# Mutations in a minibinder against ATP synthase subunit delta

The binder covers a mostly helical surface of ATP synthase subunit delta from Aquificota, where nonpolar side chains lie among charged ones. All structures and effects described here come from computational prediction and may differ from real binding.

Target sequence: MSRALARRYAKALVENLMEHEEDFEEALAQLRKFSDVLKANPRLYRYLSQPVVPRRERLEMGRILVEDLGLSPRIRNFVLILVEKERVPLLEIIVEEFRKLADEALGQVRGRVRTARPLSSRDLEALSKGFQDLVGKKVVLEVEEDPSIIGGVVTLLGGVVFDGSIKGNLEQIREKLIEG

Starting binder, 70 residues: NAEEQLNSIKEMVEFLAEMKENGESGTPEFKEILQEAKRQFAAFVRQFPQEFTDDVIQVFHQLAELADSQ

This is the structural model for those sequences.
Amino acid sequence: MSRALARRYAKALVENLMEHEEDFEEALAQLRKFSDVLKANPRLYRYLSQPVVPRRERLEMGRILVEDLGLSPRIRNFVLILVEKERVPLLEIIVEEFRKLADEALGQVRGRVRTARPLSSRDLEALSKGFQDLVGKKVVLEVEEDPSIIGGVVTLLGGVVFDGSIKGNLEQIREKLIEG
Amino acid sequence: NAEEQLNSIKEMVEFLAEMKENGESGTPEFKEILQEAKRQFAAFVRQFPQEFTDDVIQVFHQLAELADSQ
């Protein structure tokens, strides 16, 4: 199905970046740059996606866009392959799968922190260190402000939800360590 | 604004078309102006995503034809 094909594209890119020792986070940011251009411009998205637009014209449009976005040669080539092979509709799924595979390759776990208020750098560091102790890997926390959160923070890491204050999250981490 | 930027790109396209008709499409000047037109086109698409109209697509096709003459 389309997710499986998207994962194959993402895997190929991860492996290629590893072979050339290129930064996965920079690659992710560049893929998101291109994805964001298409999200903002549905008609451009359709132009690059639809088979009725000749391959030559789709590729030339793609080249103009990627040259101006400042993408590395490797990411430019990857995106143009997607345009050529009519895989632009898979782009968002490819970006998601690439993020997952890159985190695995770097030995890191990515967590989502939802909070009603901005977190201080100190609080974010405490959560990151606590989660790193629990999982034994580098933890990357992505913070989202969510006004629907009634006090405290909600952290999703590795499919497990930690809900409560920062101290409560850390205590839940400690309990997981004892139980396991 | 979007209209002014698109008109600027159209003016470059017209100038390039005149250069091509005069046999100047192989010159460094033509290549330089063509690259600037492409850069401004990409910037336009990024800055004004809601302005990706039939007119803009027509400008792109003119740029693509001029690029093929290199």

The nonpolar part of the site includes target L44, Y47, M61 and I64, while R43, R56, E57, E60 and D68 supply charges. The binder meets it with helix 2, helix 3 and the loop between them. Each mutant is compared with the template, the best design up to that point, which is initially the starting binder.

## 1. R39E/R46K/D68Q

In binder helix 2, R39 grazes target D68 and R46 forms a salt bridge with it. The binder's own D68, in helix 3, pairs with target R56. The variant is predicted to bind far less avidly than the template.

K46 keeps the salt bridge, Q68 hydrogen-bonds to target R56, and E39 still grazes target D68. Losing one ion pair and placing like charges together may both cost something, but the mutations are not separated.

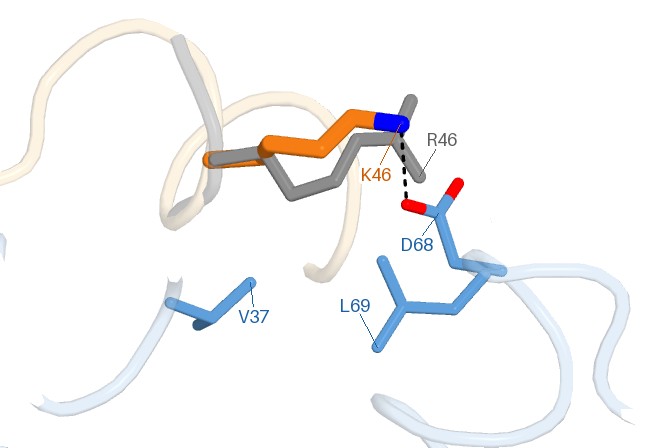
R46K near target V37, D68 and L69, with the old side chain gray, the new one orange and target residues blue. Only one of the repeated predictions is pictured each time, with dashes for its possible hydrogen bonds; the text counts only contacts that most of the models share.

## 2. A42M

Binder A42, in helix 2, packs against target I64 and D68. Methionine here is predicted to hurt binding severely.

The mutant has no reliable docked arrangement. The helix probably lies too close to the target to accommodate a long side chain.

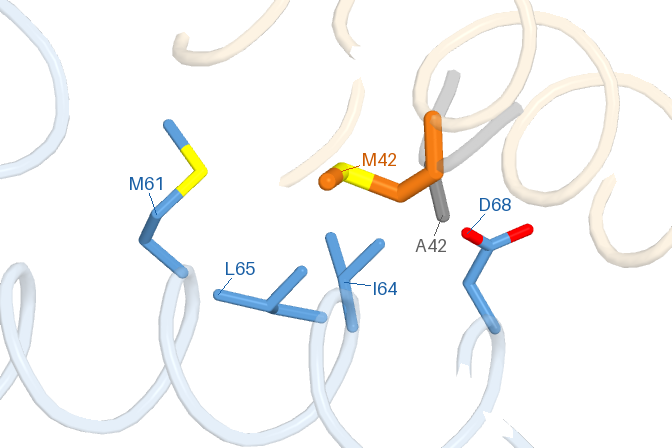
A42M with target M61, I64, L65 and D68.

## 3. P49L

Binder P49, in the loop, rests on target A40 and N41 and makes a backbone hydrogen bond to N41. In silico, P49L should lower affinity sharply.

The binder can no longer be placed with confidence. Proline restricts the backbone, so leucine may loosen a loop shape that these contacts need.

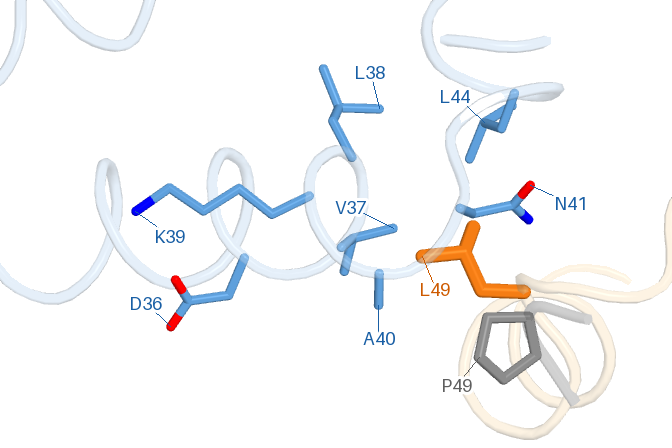
P49L laid onto the earlier design's pose, near target A40, N41 and L44.

## 4. V45F

Binder V45, in helix 2, lightly touches target N41, L44 and L65. The V45F variant is expected to bind much more weakly than the template.

Its position on the target is uncertain. Light contact need not mean spare room, and an aromatic ring plausibly overfills this space.

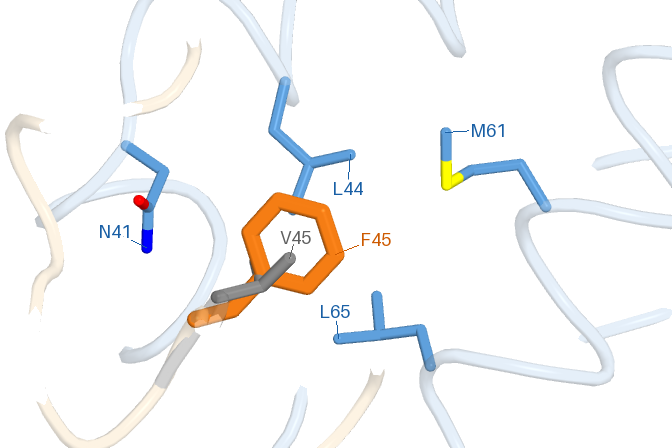
V45F with target N41, L44, M61 and L65.

## 5. K38A/R46M/F52W

Binder K38, in helix 2, pairs with target E60 and leans on I64, while binder R46 pairs with target D68. In the binder loop, F52 contacts target N41, R43, L44 and M61, with a backbone hydrogen bond to R43. Together, the mutations are predicted to hurt binding badly.

No convincing complex emerges. Two salt-bridging charges disappear as a ring grows at a closely packed site, and any of these changes could be responsible.

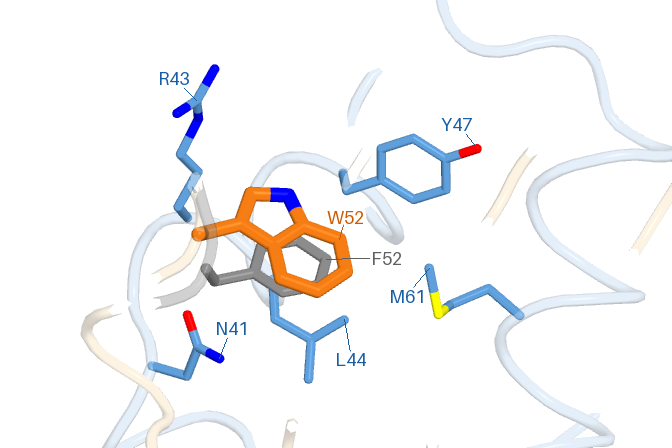
F52W superimposed on the earlier design's pose, with target N41, R43, L44, Y47 and M61.

## 6. Q50E/F52Q/D68F

Binder Q50, in the loop, has no stable target contact. Binder F52 lies against target L44, M61 and their neighbours, and binder D68 pairs with target R56. In silico, this combination should lower affinity.

E50 remains unengaged. Q52 hydrogen-bonds to the target backbone at A40, R43 and L44 but gives up packing on L44 and M61, and F68 only skims target R56, E57 and E60. Elsewhere, binder F41 in helix 2 shifts from target M61 to I64, and binder Q35 gains a hydrogen bond to target E67. The new bonds apparently cannot offset the lost packing and salt bridge.

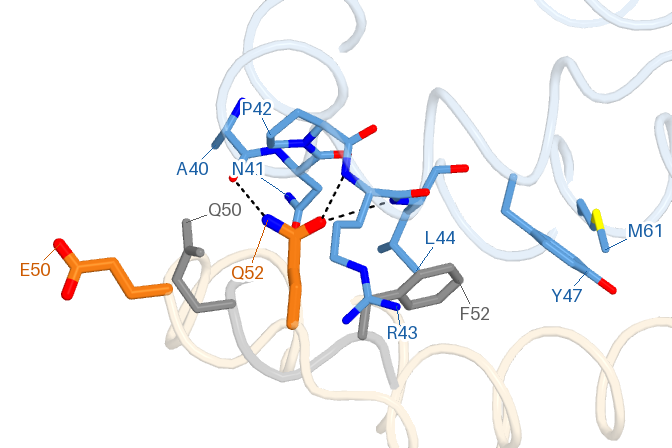
F52Q and Q50E, with target residues including A40, N41, R43, L44 and M61.

## 7. R39F/A43P/A64Y

Binder R39 and A43, in helix 2, brush target D68, and binder A64, in helix 3, brushes target E60. The variant is expected to bind far less avidly than the template.

The prediction settles on no clear binding mode. Proline could disrupt helix 2, and either aromatic ring could crowd the interface.

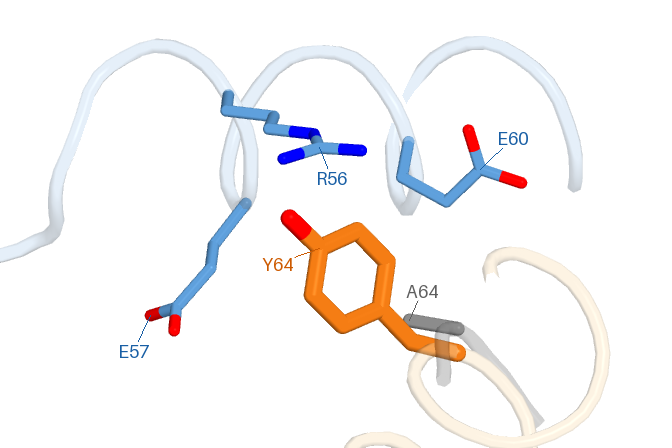
A64Y with target R56, E57 and E60.

## 8. Q35D

Binder Q35, in helix 2, makes marginal contact with target E67. Aspartate is predicted to leave binding essentially unchanged.

D35 has no persistent target contact, which suggests that the original touch contributes little. The template is kept.

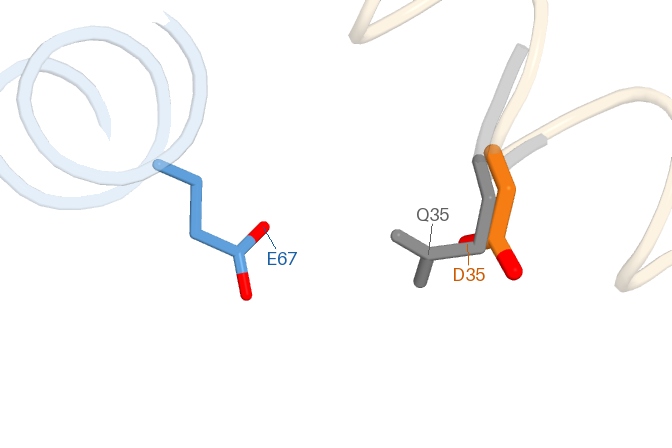
Q35D and target E67.

## 9. I33T/H61K/E65A

Binder I33 in helix 2 and E65 in helix 3 lack steady target contacts. Binder H61, in helix 3, hydrogen-bonds to target Y47. In silico, the three mutations should raise affinity, and this mutant becomes the template.

T33 and A65 make no steady contact either, and K61 only grazes target Y47 and E57. The contacts do not explain the gain, although adding lysine and removing glutamate may suit the acidic surface around target E57 and E60.

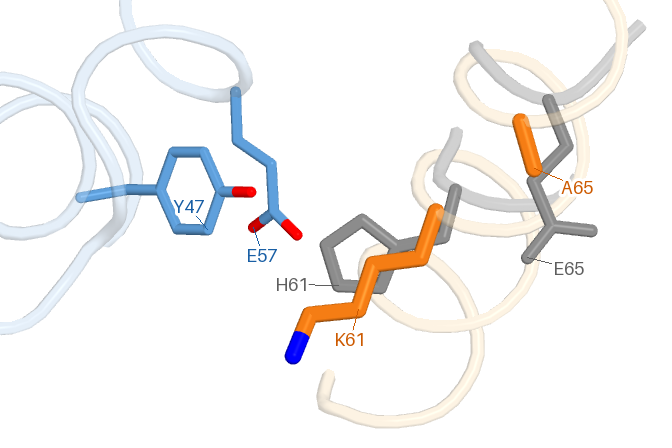
H61K and E65A, with target Y47 and E57.

## 10. F60N

Binder F60, in helix 3, packs against target Y47, E57, E60, M61 and I64. The F60N variant is predicted to bind more avidly than the template, and replaces it.

N60 hydrogen-bonds to target Y47 and to the backbone of E57 and M61, and still packs on M61. Binder F41 gains contact with target I64, binder R46 with L69 and binder F52 with Y47, while binder P49 leaves A40. Despite its many contacts, phenylalanine may be too bulky, with a smaller residue letting neighbouring side chains settle against the target.

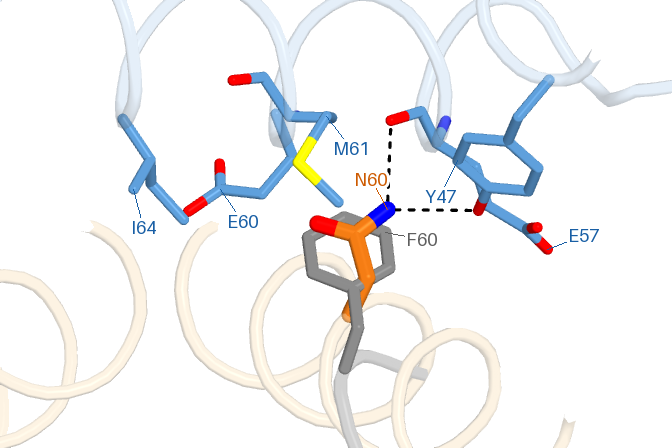
F60N with target Y47, E57, E60, M61 and I64.

## 11. M19L

Binder M19, in helix 1, makes no lasting contact with the target. Leucine has no appreciable effect on predicted binding.

L19 also stays off the interface, as fits a conservative exchange away from the site. The mutation is not carried forward.

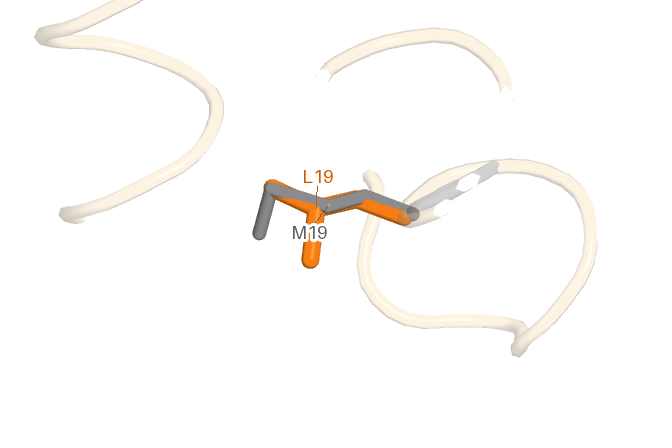
M19L, with no target residue close enough to be drawn.

## 12. A43V/T53P/A65V

Three binder residues touch the target only faintly: A43 in helix 2 at target D68, T53 in the loop at R43, and A65 in helix 3 at R56. In silico, this set should lower affinity greatly.

Docking becomes unreliable. Valine is bulkier than alanine and less suited to helices, and proline may bend the loop unfavorably. Their individual effects are unknown.

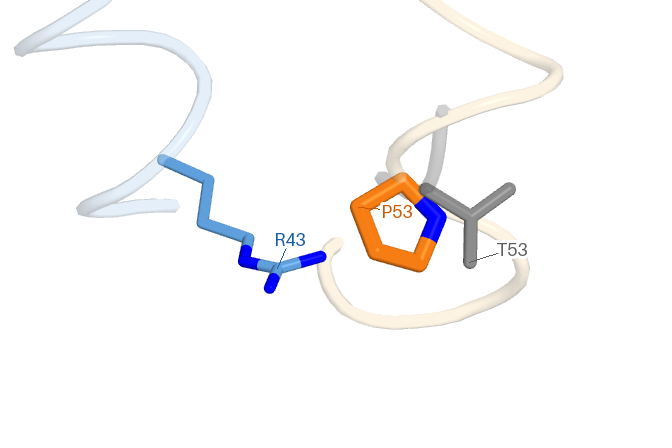
T53P overlaid on the earlier design's pose, beside target R43.

## 13. A42G/N60V/D68E

Binder A42 packs on target I64 and D68, binder N60 hydrogen-bonds around target Y47, E57 and M61, and binder D68 pairs with target R56. The variant is expected to bind more avidly than the template, and takes its place.

V60 packs against target Y47 and M61, while G42 and E68 retain only faint contacts with their former partners. Binder A43 gains a backbone hydrogen bond to target D68, and binder V45 now packs on target M61. Binder R46 loses target L69 and lies against D68. Glycine may let helix 2 approach more closely, consistent with the A42M result, but no single mutation can be credited. The hydrogen bonds of N60 appear dispensable.

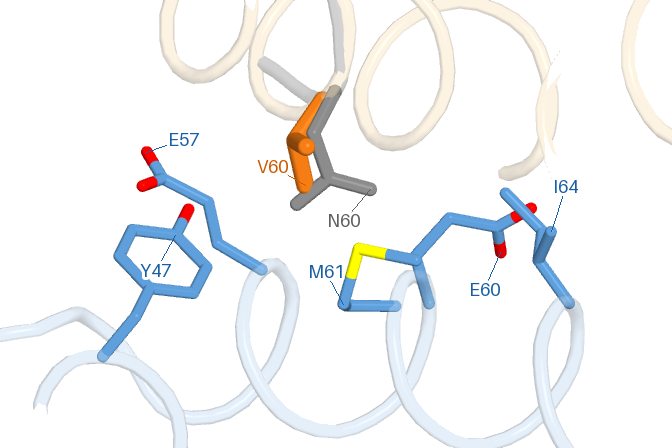
N60V with target Y47, E57, E60, M61 and I64.

## 14. V45T/I57L/A67L

Binder V45 rests on target M61. In helix 3, binder I57 rests on target Y47 and binder A67 grazes target E60. The combination is predicted to hurt binding severely.

No dependable placement is found. Threonine brings a hydroxyl to a nonpolar contact, and the leucines alter shape or add bulk, so several causes are possible.

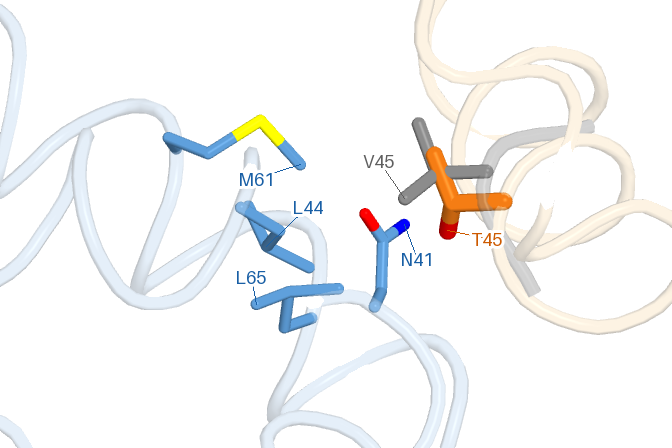
V45T with target N41, L44, M61 and L65.

## 15. V60K

Binder V60 sits against target Y47 and M61. In silico, V60K should lower affinity steeply.

The modelled complex loses its defined arrangement. Although target E57 and E60 are nearby, lysine probably forces a long, charged side chain into a confined space better suited to asparagine or valine.

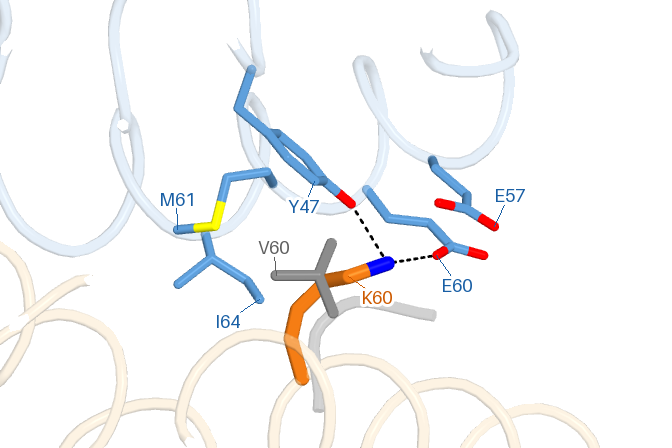
V60K with target Y47, E57, E60, M61 and I64.

## What the target favors

The best design is mutant 13, which differs from the start by I33T/A42G/F60V/H61K/E65A/D68E. It is predicted to bind far better than the start, with a confidently modelled interface.

Final binder: NAEEQLNSIKEMVEFLAEMKENGESGTPEFKETLQEAKRQFGAFVRQFPQEFTDDVIQVVKQLAALAESQ

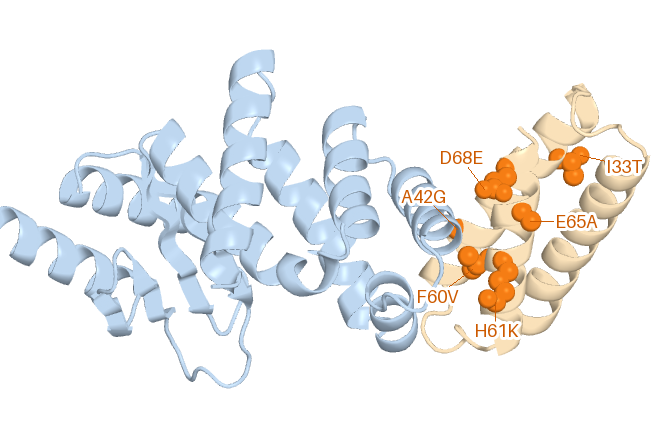
The final complex, with the target pale blue, the binder pale orange and side chains that differ from the start as orange spheres.

The predictions favor nonpolar binder residues F41, V45, F52, I57 and V60 over the patch formed by target L44, Y47, M61 and I64, with binder P49 holding the loop against target A40 and N41. Around this patch, the best design pairs basic with acidic residues: binder K38 with target E60, binder R46 with target D68, and binder K61 with target E57. Its salt bridge to target R56 is gone, so that pair seems optional.

Size appears to matter as much as chemistry. The predictions favor glycine or alanine at binder position 42, valine at 45, and a compact, uncharged residue at 60. They disfavor added bulk at 42 or 45, leucine in place of P49, and lysine at 60. Less certainly, because the evidence comes from combined mutations, they also argue against removing the positive charges at binder 38 and 46, replacing F52, or introducing proline at 43 or 53.